The starting design was an 84-residue minibinder that lay with its second and third helices against the PqqA binding protein of Gammaproteobacteria.

Target sequence: MSELLQTSGMDRTQVPRIEKHFRFQWEPAQDCYVLLYPEGMIKMNGSAGEILAVCDGERSIDDIIDLLQTKFPDAGDLADDILEFLTVAHEKRWIAVN

Starting binder: NMVLEELRKKIVYFRKKLAENPEDIEILKELIEEINANQKYALELQKEMNEEDEKEIREIYNTLLDVKYNVAIALEKAKAKAAQ

A model of the two together, with the target as the first chain:
Amino acid sequence: MSELLQTSGMDRTQVPRIEKHFRFQWEPAQDCYVLLYPEGMIKMNGSAGEILAVCDGERSIDDIIDLLQTKFPDAGDLADDILEFLTVAHEKRWIAVN
Amino acid sequence: NMVLEELRKKIVYFRKKLAENPEDIEILKELIEEINANQKYALELQKEMNEEDEKEIREIYNTLLDVKYNVAIALEKAKAKAAQ
């Protein structure tokens, strides 16, 4: 993993889950995943929705990387991509980690 | 910031190239390589940015990831069609 992408607070053994005050669901009318909360909703772009859909509180970040790497064999190494996304998602309080 | 605007223009270019070439396997593979190169460039820029621009470069990095996801989906679809 590149040292340039490493930020304090996240490592590949952590287990992300969506914060409990959100409801994460597919919205057919919007054709995307959304995070619902009492005063609104956040629409997810395709990559964000794909990653969040596997943040189930049981898969480690390593497990998530392996899963998505298998799905997209021509995308190159996705480890830094997923760590960077999860870093931003954690800062936005979309996810928590153990 | 002019460097951040250049990266945003690259994102527009990548989206347009995908829209114009959704089934061309060679172009889609080239797009993934170009996107990967611009993600690497964004990481180098991150070293030199203040805290505000660092947050913005991270958002650009994740936008590049989303474009790469869309290209990767199109590429897998094009490969499946070519195998028929």

Every structure here was modelled, and every verdict on binding came from a computed assessment of the interface rather than a measurement.

The binder faced a largely acidic surface. Its Q39, Y61, L65 and K68 gathered around the target's D81, while its R58 formed salt bridges with the target's E84 and E91. Further along the third helix, the binder's D66 and Y69 met the target helix that carries G46, S47 and E50. This design was the first baseline.

Trial 1 made two substitutions in the second helix, Q to H at position 39 and L to F at position 43. The variant was predicted to bind much more weakly and was dropped. Histidine still touched the target's D81 but lacked glutamine's hydrogen bond, and phenylalanine lost leucine's contact with the target's L5. The binder's R58 also lost its salt bridge to the target's E84. Neither substitution could be blamed alone.

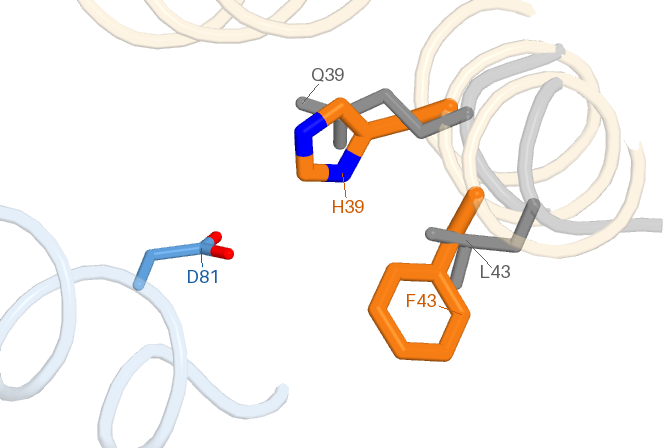
Q to H at position 39 and L to F at position 43 near target D81, with the old binder laid onto the new pose, old side chains in gray, new ones in orange and the target in blue. Throughout, dashed lines are the polar contacts of just the one model drawn; a bond that most other predictions lack is treated as absent in the text.

Trial 2 paired L to V at position 43 with K to L at position 68, and predicted binding was far weaker. Leucine could not replace lysine's salt bridge to the target's D81, a plausible cause. However, the variant could not be placed reliably on the target, and valine's share of the loss was unknown.

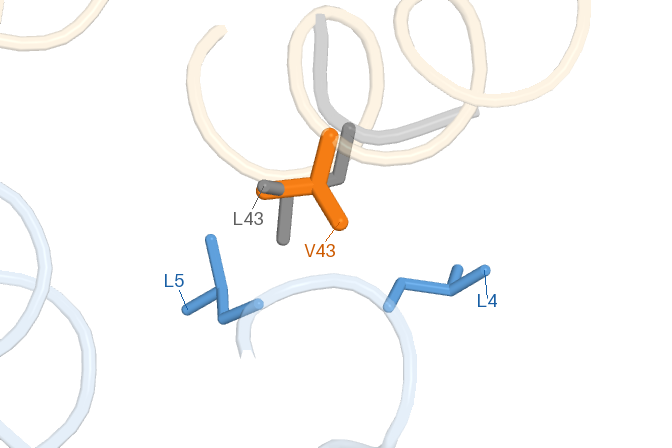
L to V at position 43 near target L4 and L5, with the variant laid onto the earlier design's pose.

Trial 3 combined L to K at position 43 with E to K at position 54. This design was predicted to bind more tightly and became the baseline. Where leucine had rested on the target's L5, lysine formed a salt bridge with the target's D80. Position 54 made no lasting contact before or after. Both substitutions made the binder more positive, which may have suited the acidic surface, but their effects were not separated.

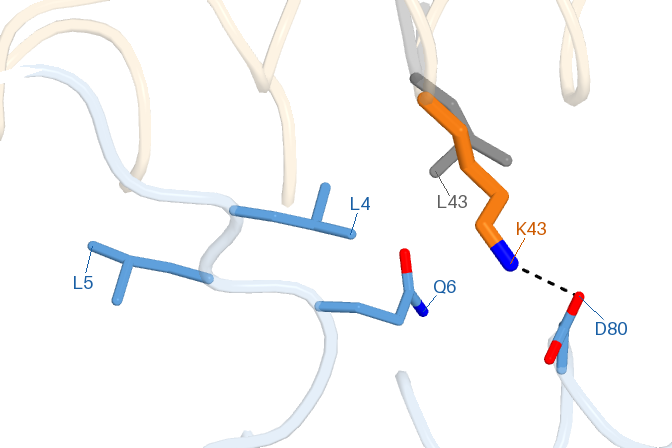
L to K at position 43, with target L4, L5, Q6 and D80.

In trial 4, Y to N at position 61 and Y to Q at position 69 gave a variant expected to bind much more weakly. The binder's Y61 had touched the target's D81 and E84, whereas asparagine only grazed E84. The binder's Y69 had spanned the target's G46, S47, E50 and F72, but glutamine held only S47. Smaller amides probably could not cover the surface that the rings had.

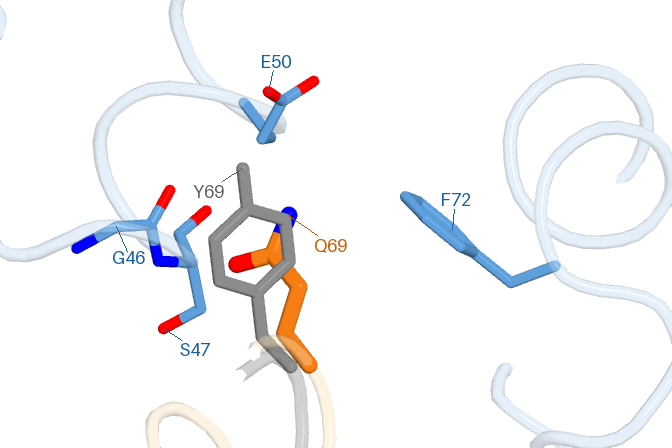
Y to Q at position 69, with target G46, S47, E50 and F72.

Trial 5 changed L to I at position 65. Predicted binding tightened, and the substitution was carried forward. Leucine had rested against the target's D81, and isoleucine, which branches closer to the backbone, touched E84 as well. The binder's N62 gained a hydrogen bond to that same glutamate, although its Y61 lost one to the target's D81. A better local fit was a reasonable explanation.

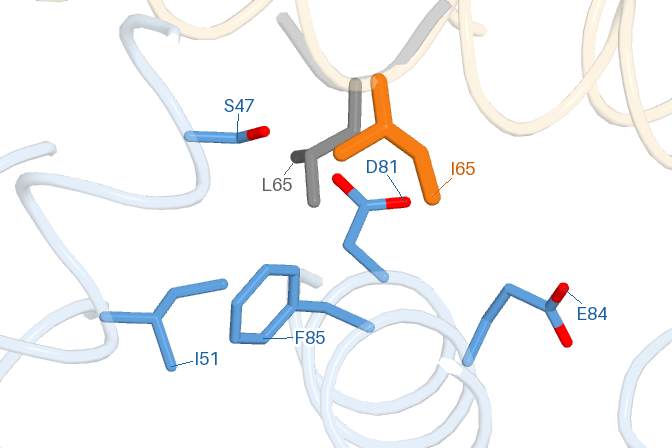
L to I at position 65, with target S47, I51, D81, E84 and F85.

Trial 6, E to K at position 33, left predicted binding about the same and was not kept. Neither side chain held a contact with the target. A salt bridge appeared between the binder's K54 and the target's E3, but extra positive charge was apparently not enough by itself.

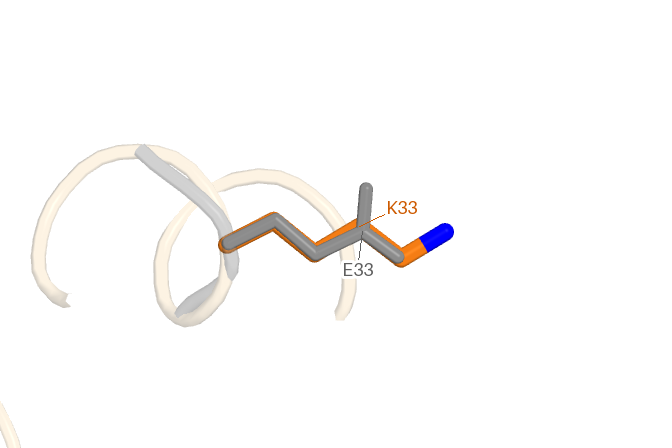
E to K at position 33, with no target residue close enough to draw.

Trial 7 changed K to S at position 43, with little effect on predicted binding, so the baseline kept lysine. Serine gave up the salt bridge to the target's D80 and only brushed L5, while the binder's Q46 and K47 picked up contacts with the target's L5 and L4. Either the bridge mattered little or those contacts made up for it.

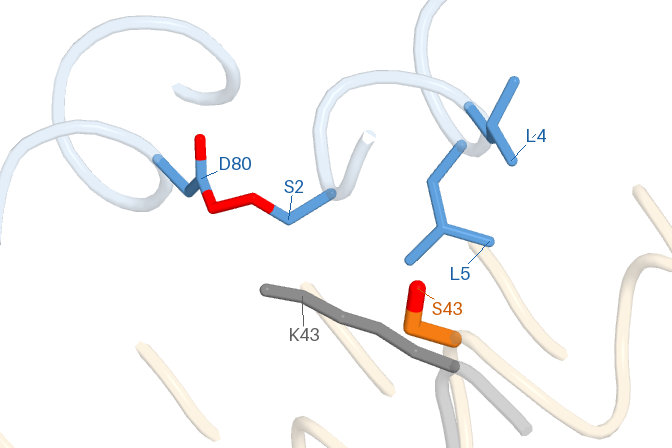
K to S at position 43, with target S2, L4, L5 and D80.

With E to A at position 76, trial 8 was predicted to bind about as tightly as the baseline, which stayed in place. Glutamate had touched the target's F72 while sitting near the negative charge of the target's D74. Alanine did neither, so relief from repulsion may have offset the lost packing.

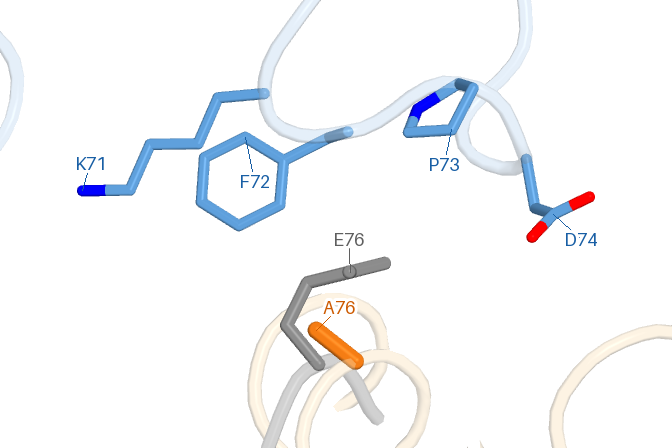
E to A at position 76, with target K71, F72, P73 and D74.

Trial 9 changed K to A at position 68, and the variant was predicted to bind far more weakly. Alanine removed the charge that had paired with the target's D81, and no dependable bound arrangement emerged. Unlike trial 2, this isolated the lysine and suggested that its salt bridge anchored the interface.

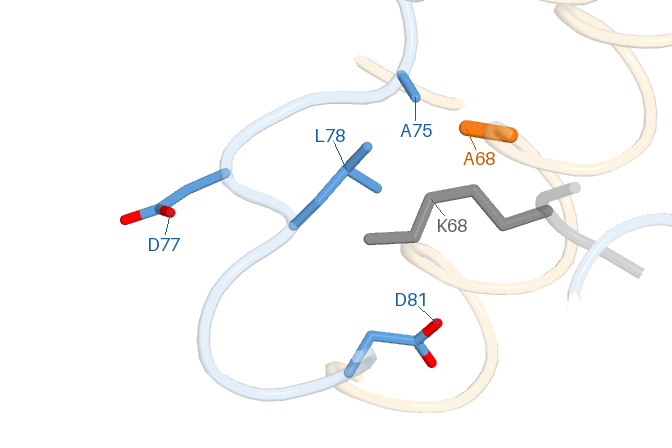
K to A at position 68, with target A75, D77, L78 and D81.

Trial 10, Y to N at position 69, sharply weakened predicted binding. In this baseline the tyrosine lay across the target's S47, E50, F72, L78 and D81, of which asparagine reached only S47. The binder's D66 also lost its hydrogen bond to the backbone of the target's G46. The broad ring seemed to fill a space that a short polar group could not.

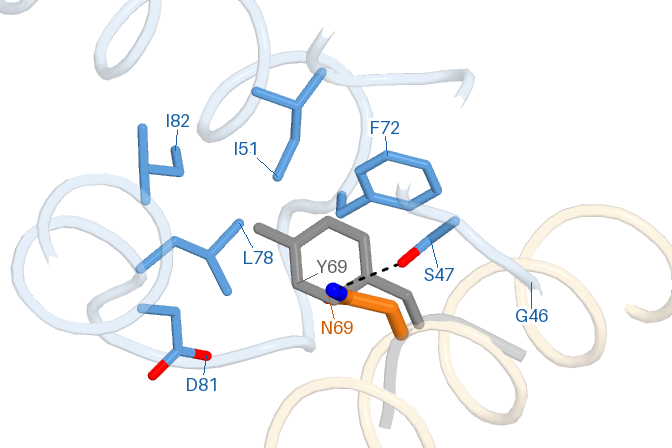
Y to N at position 69, with target residues including S47, F72, L78 and D81.

Trial 11 changed R to M at position 58 and was predicted to bind more weakly. Methionine preserved the contact with the target's L4 but could not form arginine's salt bridges to the target's E84 and E91. The position appeared to need charge as well as length, and arginine stayed.

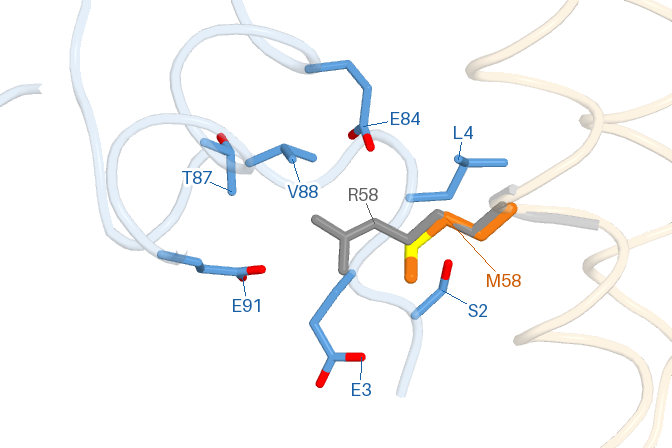
R to M at position 58, with target residues including L4, E84 and E91.

In trial 12, I to M at position 32 made no clear difference to predicted binding and was set aside. Isoleucine had touched D74 and A75 in a target loop, while methionine touched only A75. This part of the interface seemed to tolerate either hydrophobic shape.

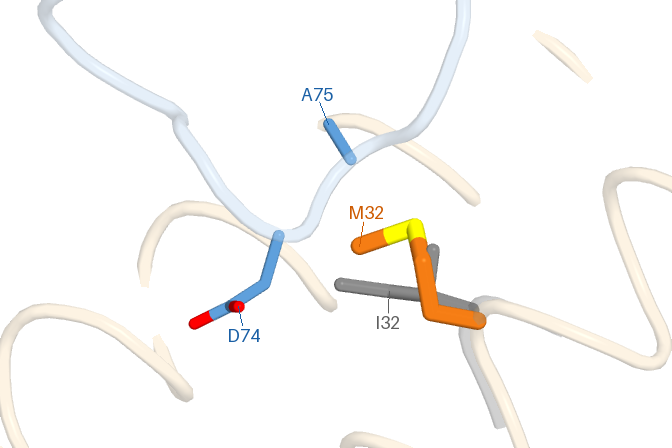
I to M at position 32, with target D74 and A75.

Trial 13 changed A to W at position 72. The result was predicted to bind much more weakly. Alanine had touched just the target's F72, and tryptophan added the target's P73 and A75, with a hydrogen bond to the proline's backbone. Yet the binder's N62 and I65 no longer packed against the target's E84. The bulky ring may have shifted the helix, gaining local contacts at the expense of the wider fit.

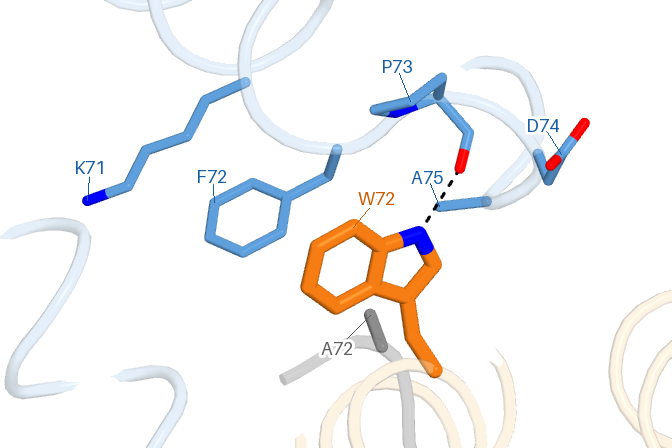
A to W at position 72, with target K71 through A75.

Trial 14, I to L at position 73, was predicted to bind more tightly and became the baseline. Isoleucine had rested on the target's E50 and F72, whereas leucine only skimmed F72. Elsewhere, the binder's K55 reached the target's S2, and its D66 regained hydrogen bonds to the target's S47. Those bonds had also returned in trials 8 and 13 without a gain, so the contacts did not clearly explain this result.

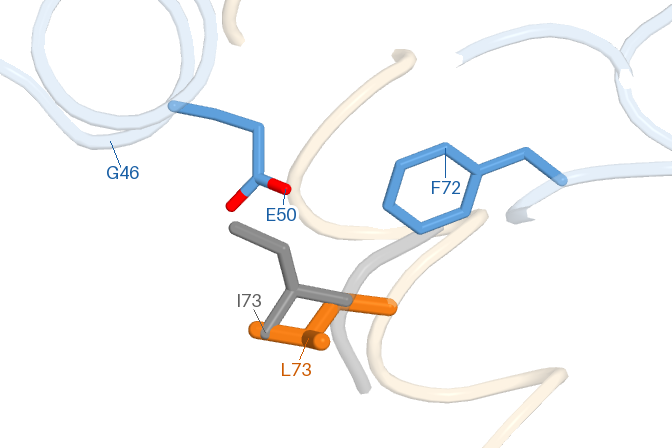
I to L at position 73, with target G46, E50 and F72.

Trial 15 changed Y to K at position 69, and predicted binding became far weaker. Tyrosine had covered the target's G46, S47 and F72 and hydrogen-bonded to its E50. Lysine might in principle have paired with that glutamate, but the variant had no trustworthy placement on the target. Charge was apparently no replacement for the ring.

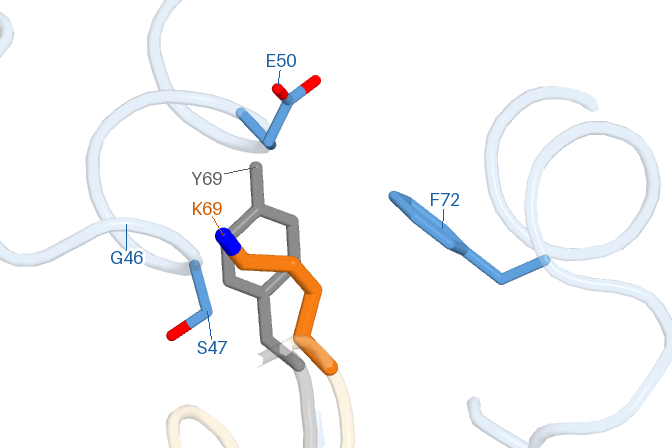
Y to K at position 69, with target G46, S47, E50 and F72.

Trial 16, K to Q at position 54, left predicted binding essentially unchanged and was not adopted. Lysine had brushed the target's S2 and E3, and glutamine made similarly faint contact with E3 and L4. A positive charge here seemed dispensable.

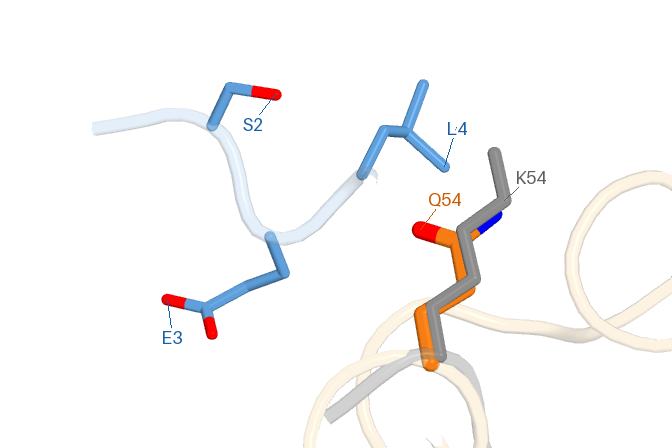
K to Q at position 54, with target S2, E3 and L4.

The best design was therefore the one from trial 14, predicted to bind much more tightly than the start and with a confidently modelled interface. It carried L to K at position 43, E to K at position 54, L to I at position 65 and I to L at position 73.

Final binder: NMVLEELRKKIVYFRKKLAENPEDIEILKELIEEINANQKYAKELQKEMNEEDKKEIREIYNTLIDVKYNVALALEKAKAKAAQ

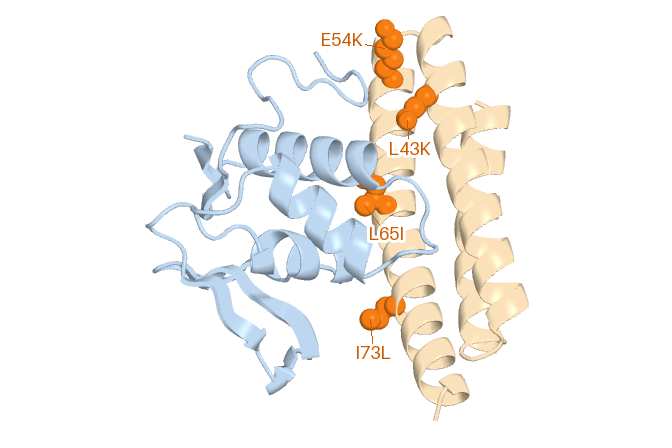
The final complex, with the target in pale blue, the binder in pale orange and side chains that differ from the start as orange spheres.

For this target, the predictions favored positive charges placed directly against acidic partners: binder K68 at target D81, and binder R58 at target E84 and E91. They also favored tyrosine at binder position 69, a small residue at 72, isoleucine at 65 and leucine at 73. The binder's Q39 and Y61 looked worth keeping, though each was changed only alongside another substitution, and its D66 supplied hydrogen bonds but was never varied. Binder positions 32, 33, 43, 54 and 76 each tolerated an alternative. The changes to avoid, by these predictions, were removing the charge at 58 or 68, trading the ring at 69 for an amide or lysine, and crowding position 72 with a bulky side chain.